# A minibinder against a DUF3630 family protein

The target is a DUF3630 family protein from Gammaproteobacteria.

Target sequence: MSWMPISKDALENEIASQCKDISDEELAYFNKIRVPLESVKIERWGNTESGFVVAKVGATIIFYEDIEEGFEITELNEQGAISDYGASQFTLQQVINQLRASTS

Starting binder sequence: SEDERKIKEFFEEVLDEIKELGLTPTEARILAQAESLKFSEENGIDLALVLKYKYLFVRSVKKADSPEEALRMFLAQ

Predicted starting complex, target first:
């Protein structure tokens, strides 16, 4: 059975589900930085995939990567693409807290 | 390299397990992650290298129409 990339709607449902598992303070922070889901190109080890930008703080973004089925933090390049070799499987809560810790 | 050959043989074994258990793509990803961490530790192979091939392996499993195609796709990388 062929695998299909996550739809925007399915990702929105996943985000809502994970928001139920975080504190009110974490949720308030996420709601402050989240953006409407936006497709983004992800290039890793000679392969191109698409994912979704979920949140932005300046040049820093949270995105969802569908091969690993997780959230990651990176900075968009000037072409608006991701070419970071971090292949992590973080939850929404984990990346929210990582971003909160790294911003002033 | 010798580490890369060992890693590829390891993921061929993981693929066999996925086939035997009839795992979904998500279950296969979960298994591959857990087995990769164990493999890296037990064999003293650089975790970053193992995780690179784990990504490529999971991608191959998700993209291929069959386990045989997944293996060919993975080994071509």
């Amino acid at each position: 059975m062929s695998w299909m990339p996550i739809s925007k709607d399915a990702l929105e449902n996943e985000i809502a589900s994970q928001c139920k598992d975080i504190s009110d303070e974490e949720l308030a922070y996420f709601n402050k930085i989240r953006v409407p889901l936006e497709s983004v190109k992800i290039e890793r080890w000679g392969n191109t995939e698409s994912g979704f930008v979920v949140a932005k703080v300046g040049a820093t973004i949270i995105f969802y990567e569908d091969i690993e089925e997780g959230f990651e933090i990176t900075e968009l390049n000037e072409q608006g693409a991701i070419s970071d070799y971090g292949a992590s499987q973080f939850t929404l809560q984990q990346v929210i807290n990582q971003l909160r810790a790294s911003t002033s | 390299s010798e580490d890369e050959r060992k890693i590829k043989e390891f993921f061929e074994e993981v693929l066999d397990e996925i086939k035997e258990l009839g795992l979904t793509p998500t279950e296969a990803r979960i298994l591959a992650q857990a087995e990769s961490l164990k493999f890296s530790e037990e064999n003293g192979i650089d975790l970053a290298l193992v995780l690179k091939y784990k990504y490529l392996f999971v991608r191959s499993v998700k993209k291929a129409d069959s386990p045989e195609e997944a293996l060919r796709m993975f080994l071509a990388q």

All structures here are generated by a model, and effects on binding are predicted from them, not measured.

## Contacts around target Trp45, Glu68 and Met1

The first candidate combines K52R and P67Y, and is predicted to bind more tightly than the starting design. On binder helix 3, Arg52 rests against target Trp45 as the lysine did. On helix 4, Tyr67 reaches target Met1, where proline had no stable contact, and binder Asp65 gains a backbone hydrogen bond to Met1. The added contact may explain the gain, though neither swap is tested alone. Both carry forward, making this candidate the parent.

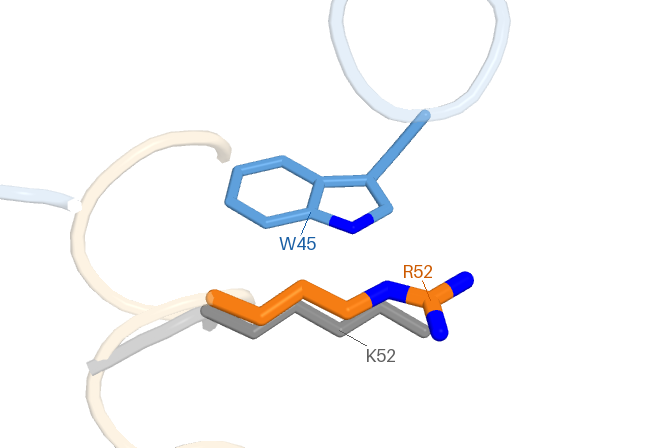
K52R beside target Trp45, with the old side chain in gray, the new one in orange and target residues in blue. The close-ups each come from a single predicted structure, whose polar contacts are dashed; some don't hold up in repeat predictions, and the text doesn't count them.

With K54H and A64G, computed binding goes down sharply. Position 54 on helix 3 trades a salt bridge to target Glu68 for a hydrogen bond, and loop residue 64 gives up a faint contact with Met1. Elsewhere, binder Pro25 leaves target Trp3, and binder Thr26 loses its hydrogen bond to Glu69, so the cost may lie beyond the swapped sites.

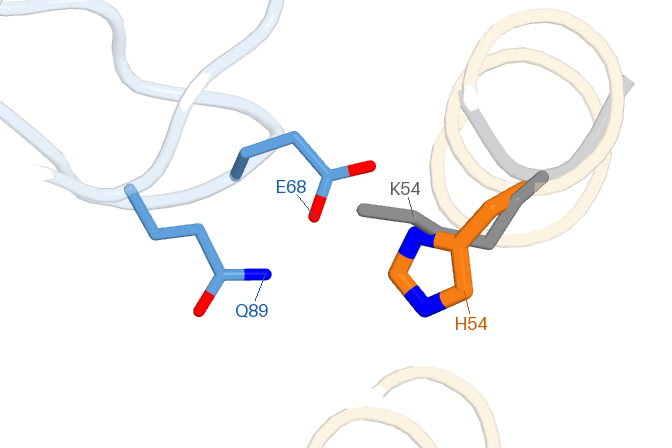
K54H with target Glu68 and Gln89.

Pairing L37I with A64G is also expected to hurt badly. Position 37 on helix 2 has no stable target contact with either side chain. The Pro25 and Thr26 contacts disappear again, although binder Phe74 now meets target Trp45. Glycine may loosen the loop, but its effect is not isolated.

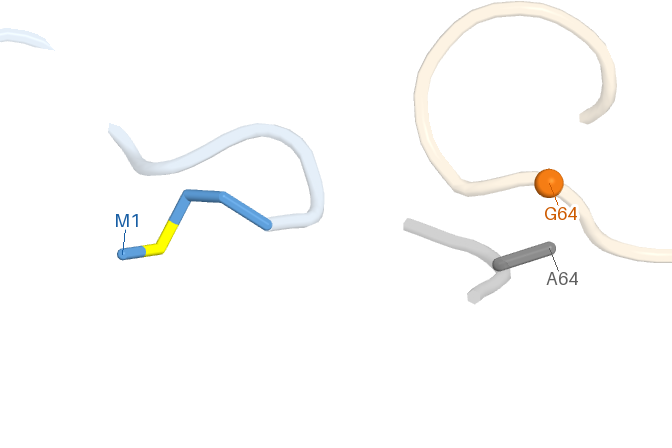
A64G near target Met1.

## The face around target Trp3 and Glu49

A candidate carrying D3E, L21K, K63L and R72E is inferior by the score. Of these positions, only 63 on helix 3 engages the target. Leucine there lies against Trp3 but cannot keep lysine's salt bridge to Glu49. The lost charge pair is a plausible cost, though the other swaps may contribute.

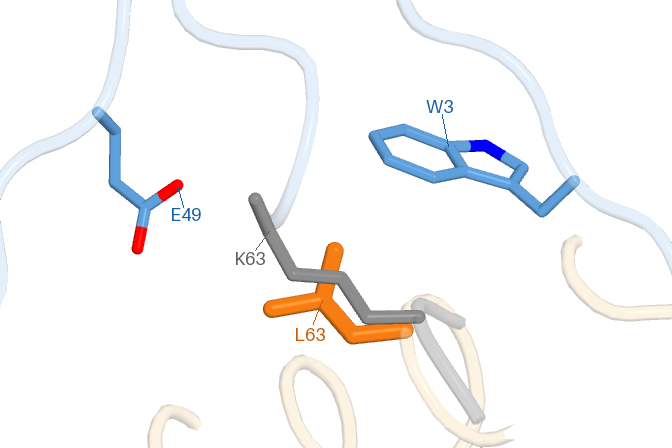
K63L with target Trp3 and Glu49.

Together, V61L, K62Q, K63H and Q77A make the binder far less likely to bind, by the model. No reliable complex emerges, so only the parent's contacts can be read. There, Val61 touches target Met1, Gln77 hydrogen-bonds to Asn47, and Lys62 and Lys63 pair with Glu69 and Glu49. Removing neighboring positive charges probably suits this acidic surface poorly.

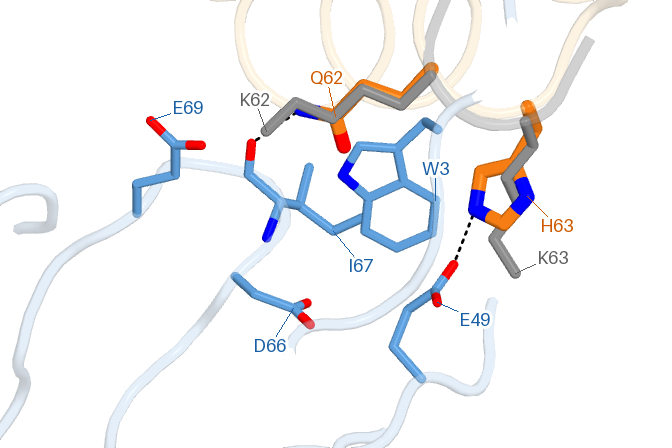
K62Q and K63H with target Trp3, Glu49, Asp66, Ile67 and Glu69.

## Binder helices 2 and 3 against the acidic patch

Q33F with R59K is predicted to bind much more weakly. Phe33 on helix 2 lies against target Gln89 in place of a hydrogen bond. Lys59 on helix 3 keeps arginine's hydrogen bond to Asn47, salt bridge to Glu49 and contact with Ile67, but no longer fits closely against Asn47 and Glu49. Pro25 also leaves Trp3. Arginine's broad, flat end may matter beyond its charge, although Phe33 could be responsible instead.

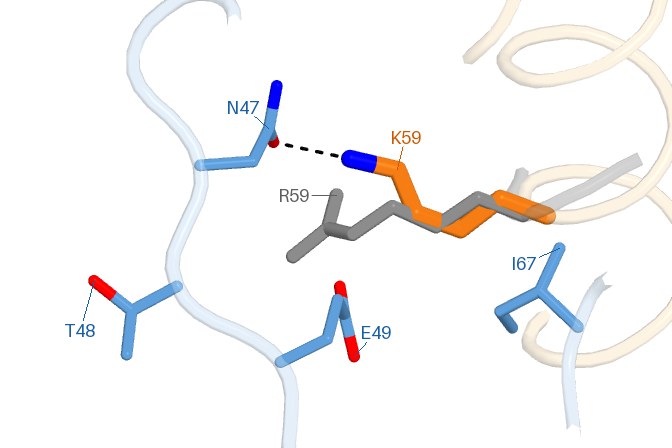
R59K with target Asn47, Thr48, Glu49 and Ile67.

Computed binding falls steeply with R29M, V61A, K63W and Q77M, and the model cannot place the binder with confidence. In the parent, Arg29 on helix 2 lies along target Glu68 and Glu69, forming a salt bridge to Glu69 and a hydrogen bond to Gln89. Methionine cannot reproduce that polar network, and Trp63 removes another positive charge. No single swap can be blamed.

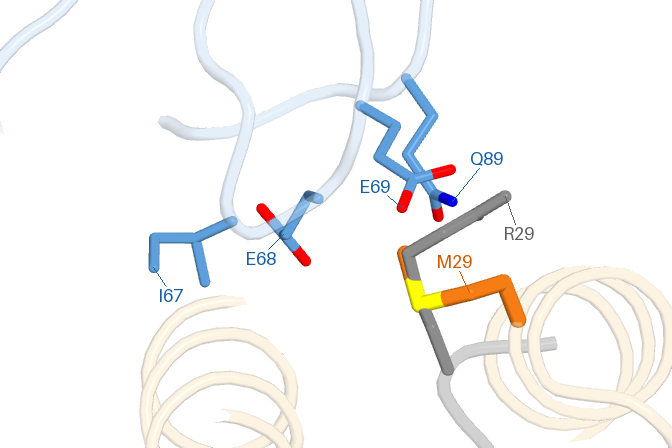
R29M with target Ile67, Glu68, Glu69 and Gln89.

## The rim at target Trp45 and Asn47

The combination of R52E, K63R, Y67W and Q77V is expected to hurt. Arg63 preserves the Glu49 salt bridge and adds contact with Trp3, while Glu52 and Trp67 still meet Trp45 and Met1. Val77, in a binder loop, loses the hydrogen bond to Asn47. With so much retained, one possible cost is the negative charge that Glu52 brings toward an acidic target.

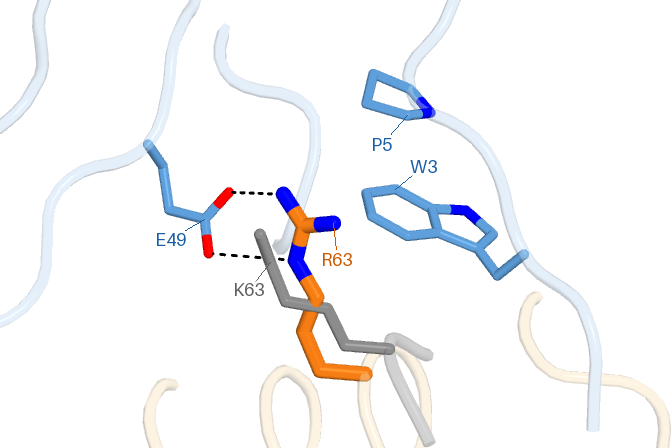
K63R with target Trp3, Pro5 and Glu49.

K6E, R52K, L71M and Q77N leave predicted binding about the same, and the parent is retained. Positions 6 and 71 make no lasting target contact, and Lys52 meets Trp45 as arginine does. Asn77 loses the Asn47 hydrogen bond. This suggests that the bond is dispensable and that either basic residue serves at 52.

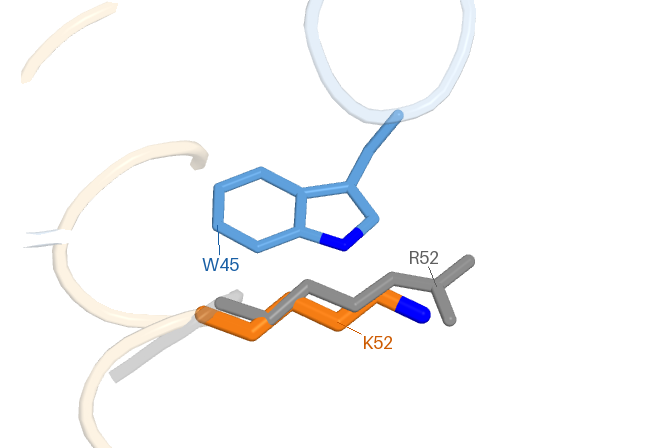
R52K beside target Trp45.

## The middle and end of binder helix 3

With Y55A and L56V, the candidate is less likely to bind, by the model. Tyr55 spans target Arg44, Trp45, Ile67 and Glu68, whereas alanine reaches only Trp45. Position 56 remains peripheral, brushing Trp45. Removing the ring probably leaves the center of the site underfilled.

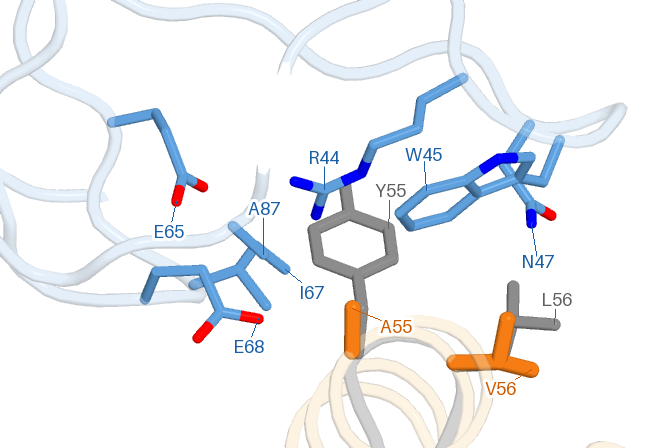
Y55A and L56V with target Arg44, Trp45, Asn47, Glu65, Ile67, Glu68 and Ala87.

K62S plus A70L is far inferior by the score. Lys62 hydrogen-bonds to the backbone of target Asp66 and Ile67, pairs with Glu69, and lies against Trp3 and Ile67. Serine keeps only the Trp3 contact, apparently being too short to reach the rest. Leu70 on helix 4 loses alanine's slight touch on Met1, and binder Asp65 and Tyr67 also let go of Met1, so both swaps may contribute.

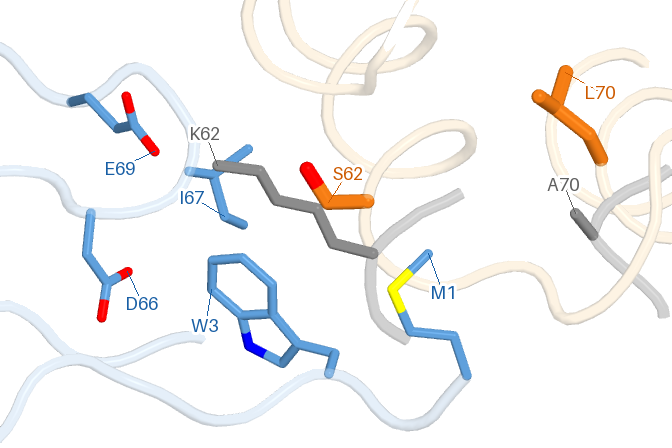
K62S and A70L with target Met1, Trp3, Asp66, Ile67 and Glu69.

Y55R with A64G is predicted to weaken binding greatly. Arg55 gains salt bridges to target Glu49 and Glu65, but loses tyrosine's contact with Arg44. The binder's Pro25–Trp3 contact and its Asp65 and Tyr67 contacts with Met1 also vanish. The new charge pairs evidently do not compensate, though the effect of Gly64 cannot be separated.

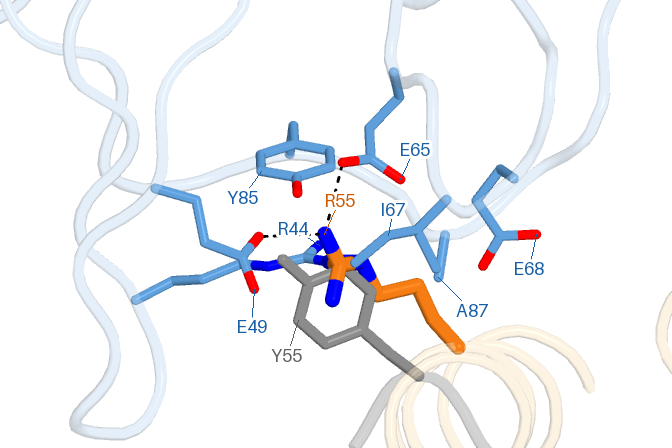
Y55R with target Arg44, Glu49, Glu65, Ile67, Glu68, Tyr85 and Ala87.

Computed binding goes down with L56M and Q77E. Met56 only grazes target Asn47, where leucine grazed both Asn47 and Trp45. Glu77 gives up glutamine's hydrogen bond to Asn47. Since Asn77 lost that bond without an overall penalty, the added negative charge or the methionine is a likelier cause.

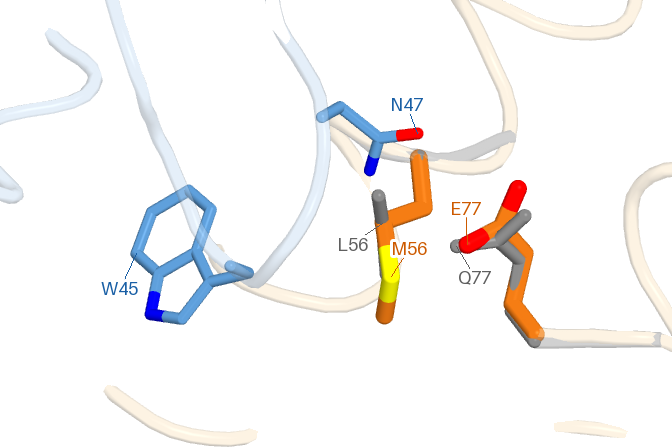
Q77E and L56M with target Trp45 and Asn47.

The set K54N, Y55S, K63R and A64S is expected to hurt. Asn54 loses the salt bridge to target Glu68 and just brushes Gln89. Ser55 hydrogen-bonds to Glu68 and still touches Trp45, but no longer covers Arg44 or Ile67. Positions 63 and 64 keep their contacts, which points tentatively to the swaps at 54 and 55.

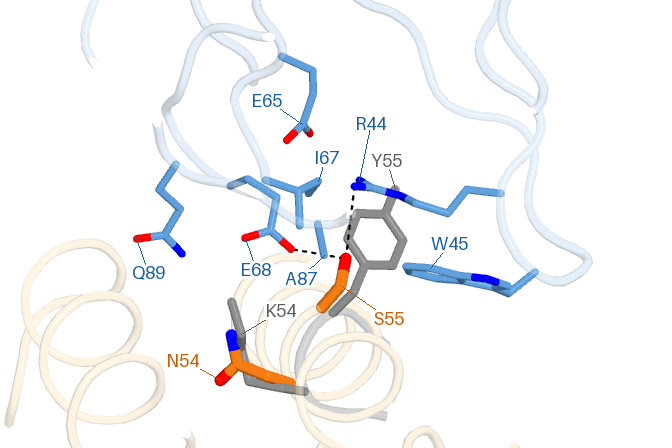
Y55S and K54N with target Arg44, Trp45, Glu65, Ile67, Glu68, Ala87 and Gln89.

Y55F with A64L is far less likely to bind, by the model, and yields no dependable binding geometry. Phenylalanine keeps the ring at 55 but lacks the hydroxyl, while leucine adds bulk to the loop near target Met1. Either could matter, and there are no new contacts to distinguish them.

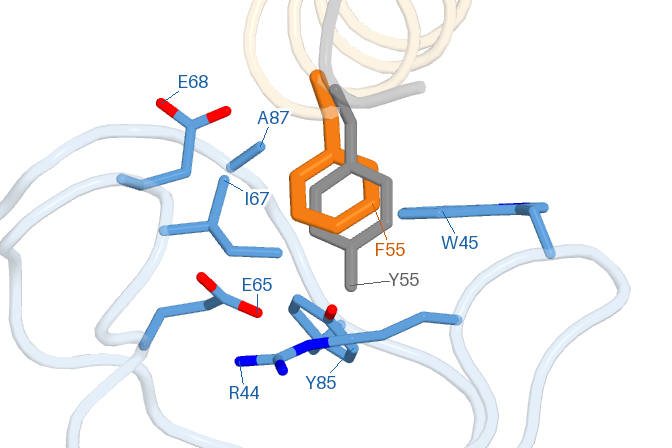
Y55F with target Arg44, Trp45, Glu65, Ile67, Glu68, Tyr85 and Ala87.

## Contacts at target Glu68, Gln89 and Asn47

A candidate with E12R, Q33G, K54H and A64G is predicted to bind more tightly, and becomes the parent with all four swaps. His54 hydrogen-bonds to target Glu68 in place of the salt bridge, and Tyr55 trades packing against Glu68 for a hydrogen bond from its backbone. Gly33 drops the Gln89 bond, while Arg12 and Gly64 have no stable target contact.

K54H and A64G on their own lowered computed binding sharply, so the reversal depends on E12R, Q33G or both. This time Thr26 keeps its bond to Glu69. A more positive binder or extra room near Gln89 might help, but the contacts do not settle the cause.

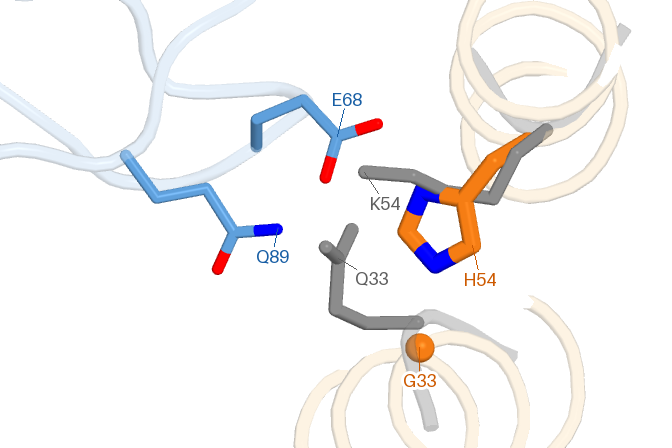
K54H and Q33G with target Glu68 and Gln89.

R52Q, L56Y, R59H and D65N together are far inferior to this new parent by the score, and no trustworthy complex forms. In the parent, Arg52 meets target Trp45, Leu56 and Asp65 sit at the margins, and Arg59 links Asn47, Glu49 and Ile67. The shorter, mostly neutral histidine probably cannot sustain that network, and Tyr56 may crowd it.

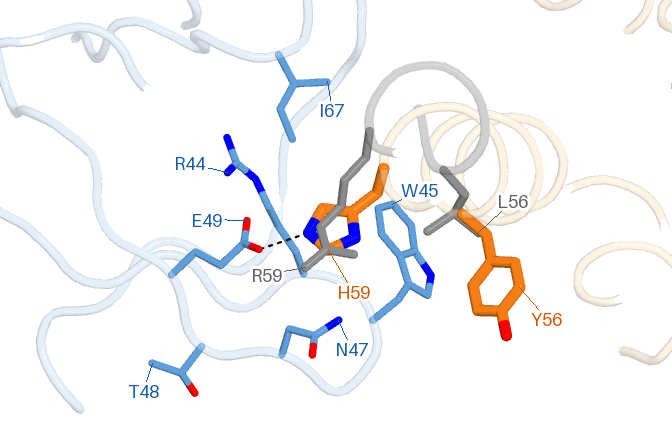
R59H and L56Y with target Arg44, Trp45, Asn47, Thr48, Glu49 and Ile67.

## The resulting interface

The best design overall carries E12R, Q33G, K52R, K54H, A64G and P67Y. Its interface is modelled with confidence, and it is predicted to bind much more tightly than the starting design.

Final binder sequence: SEDERKIKEFFREVLDEIKELGLTPTEARILAGAESLKFSEENGIDLALVLRYHYLFVRSVKKGDSYEEALRMFLAQ

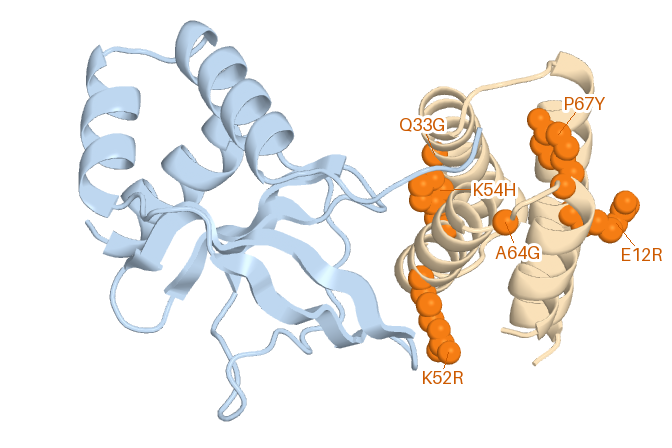
The whole final complex, with the target in pale blue, the binder in pale orange and side chains that differ from the start as orange spheres.

The predictions favor long, positively charged side chains facing the target's acidic patch. Binder Arg29 and Lys62 pair with Glu69, Arg59 and Lys63 pair with Glu49, and Lys62 also reaches the backbone of Asp66 and Ile67. At the center they favor Tyr55 across target Arg44, Trp45, Ile67 and Ala87, with Val58 against Ile67. Hydrogen bonds from Thr26 to Glu69 and His54 to Glu68 complete the site, although His54 and Gly64 are favored only alongside Arg12 and Gly33.

The rim appears more tolerant: lysine or arginine can cover Trp45 from position 52, and the Gln77 bond to Asn47 seems optional. Because swaps are always combined, single-position preferences remain inferences. The predictions argue against replacing Tyr55 or Arg59, even with similar residues, against removing the charge at 29, 62 or 63, and against placing acidic side chains at 52 or 77.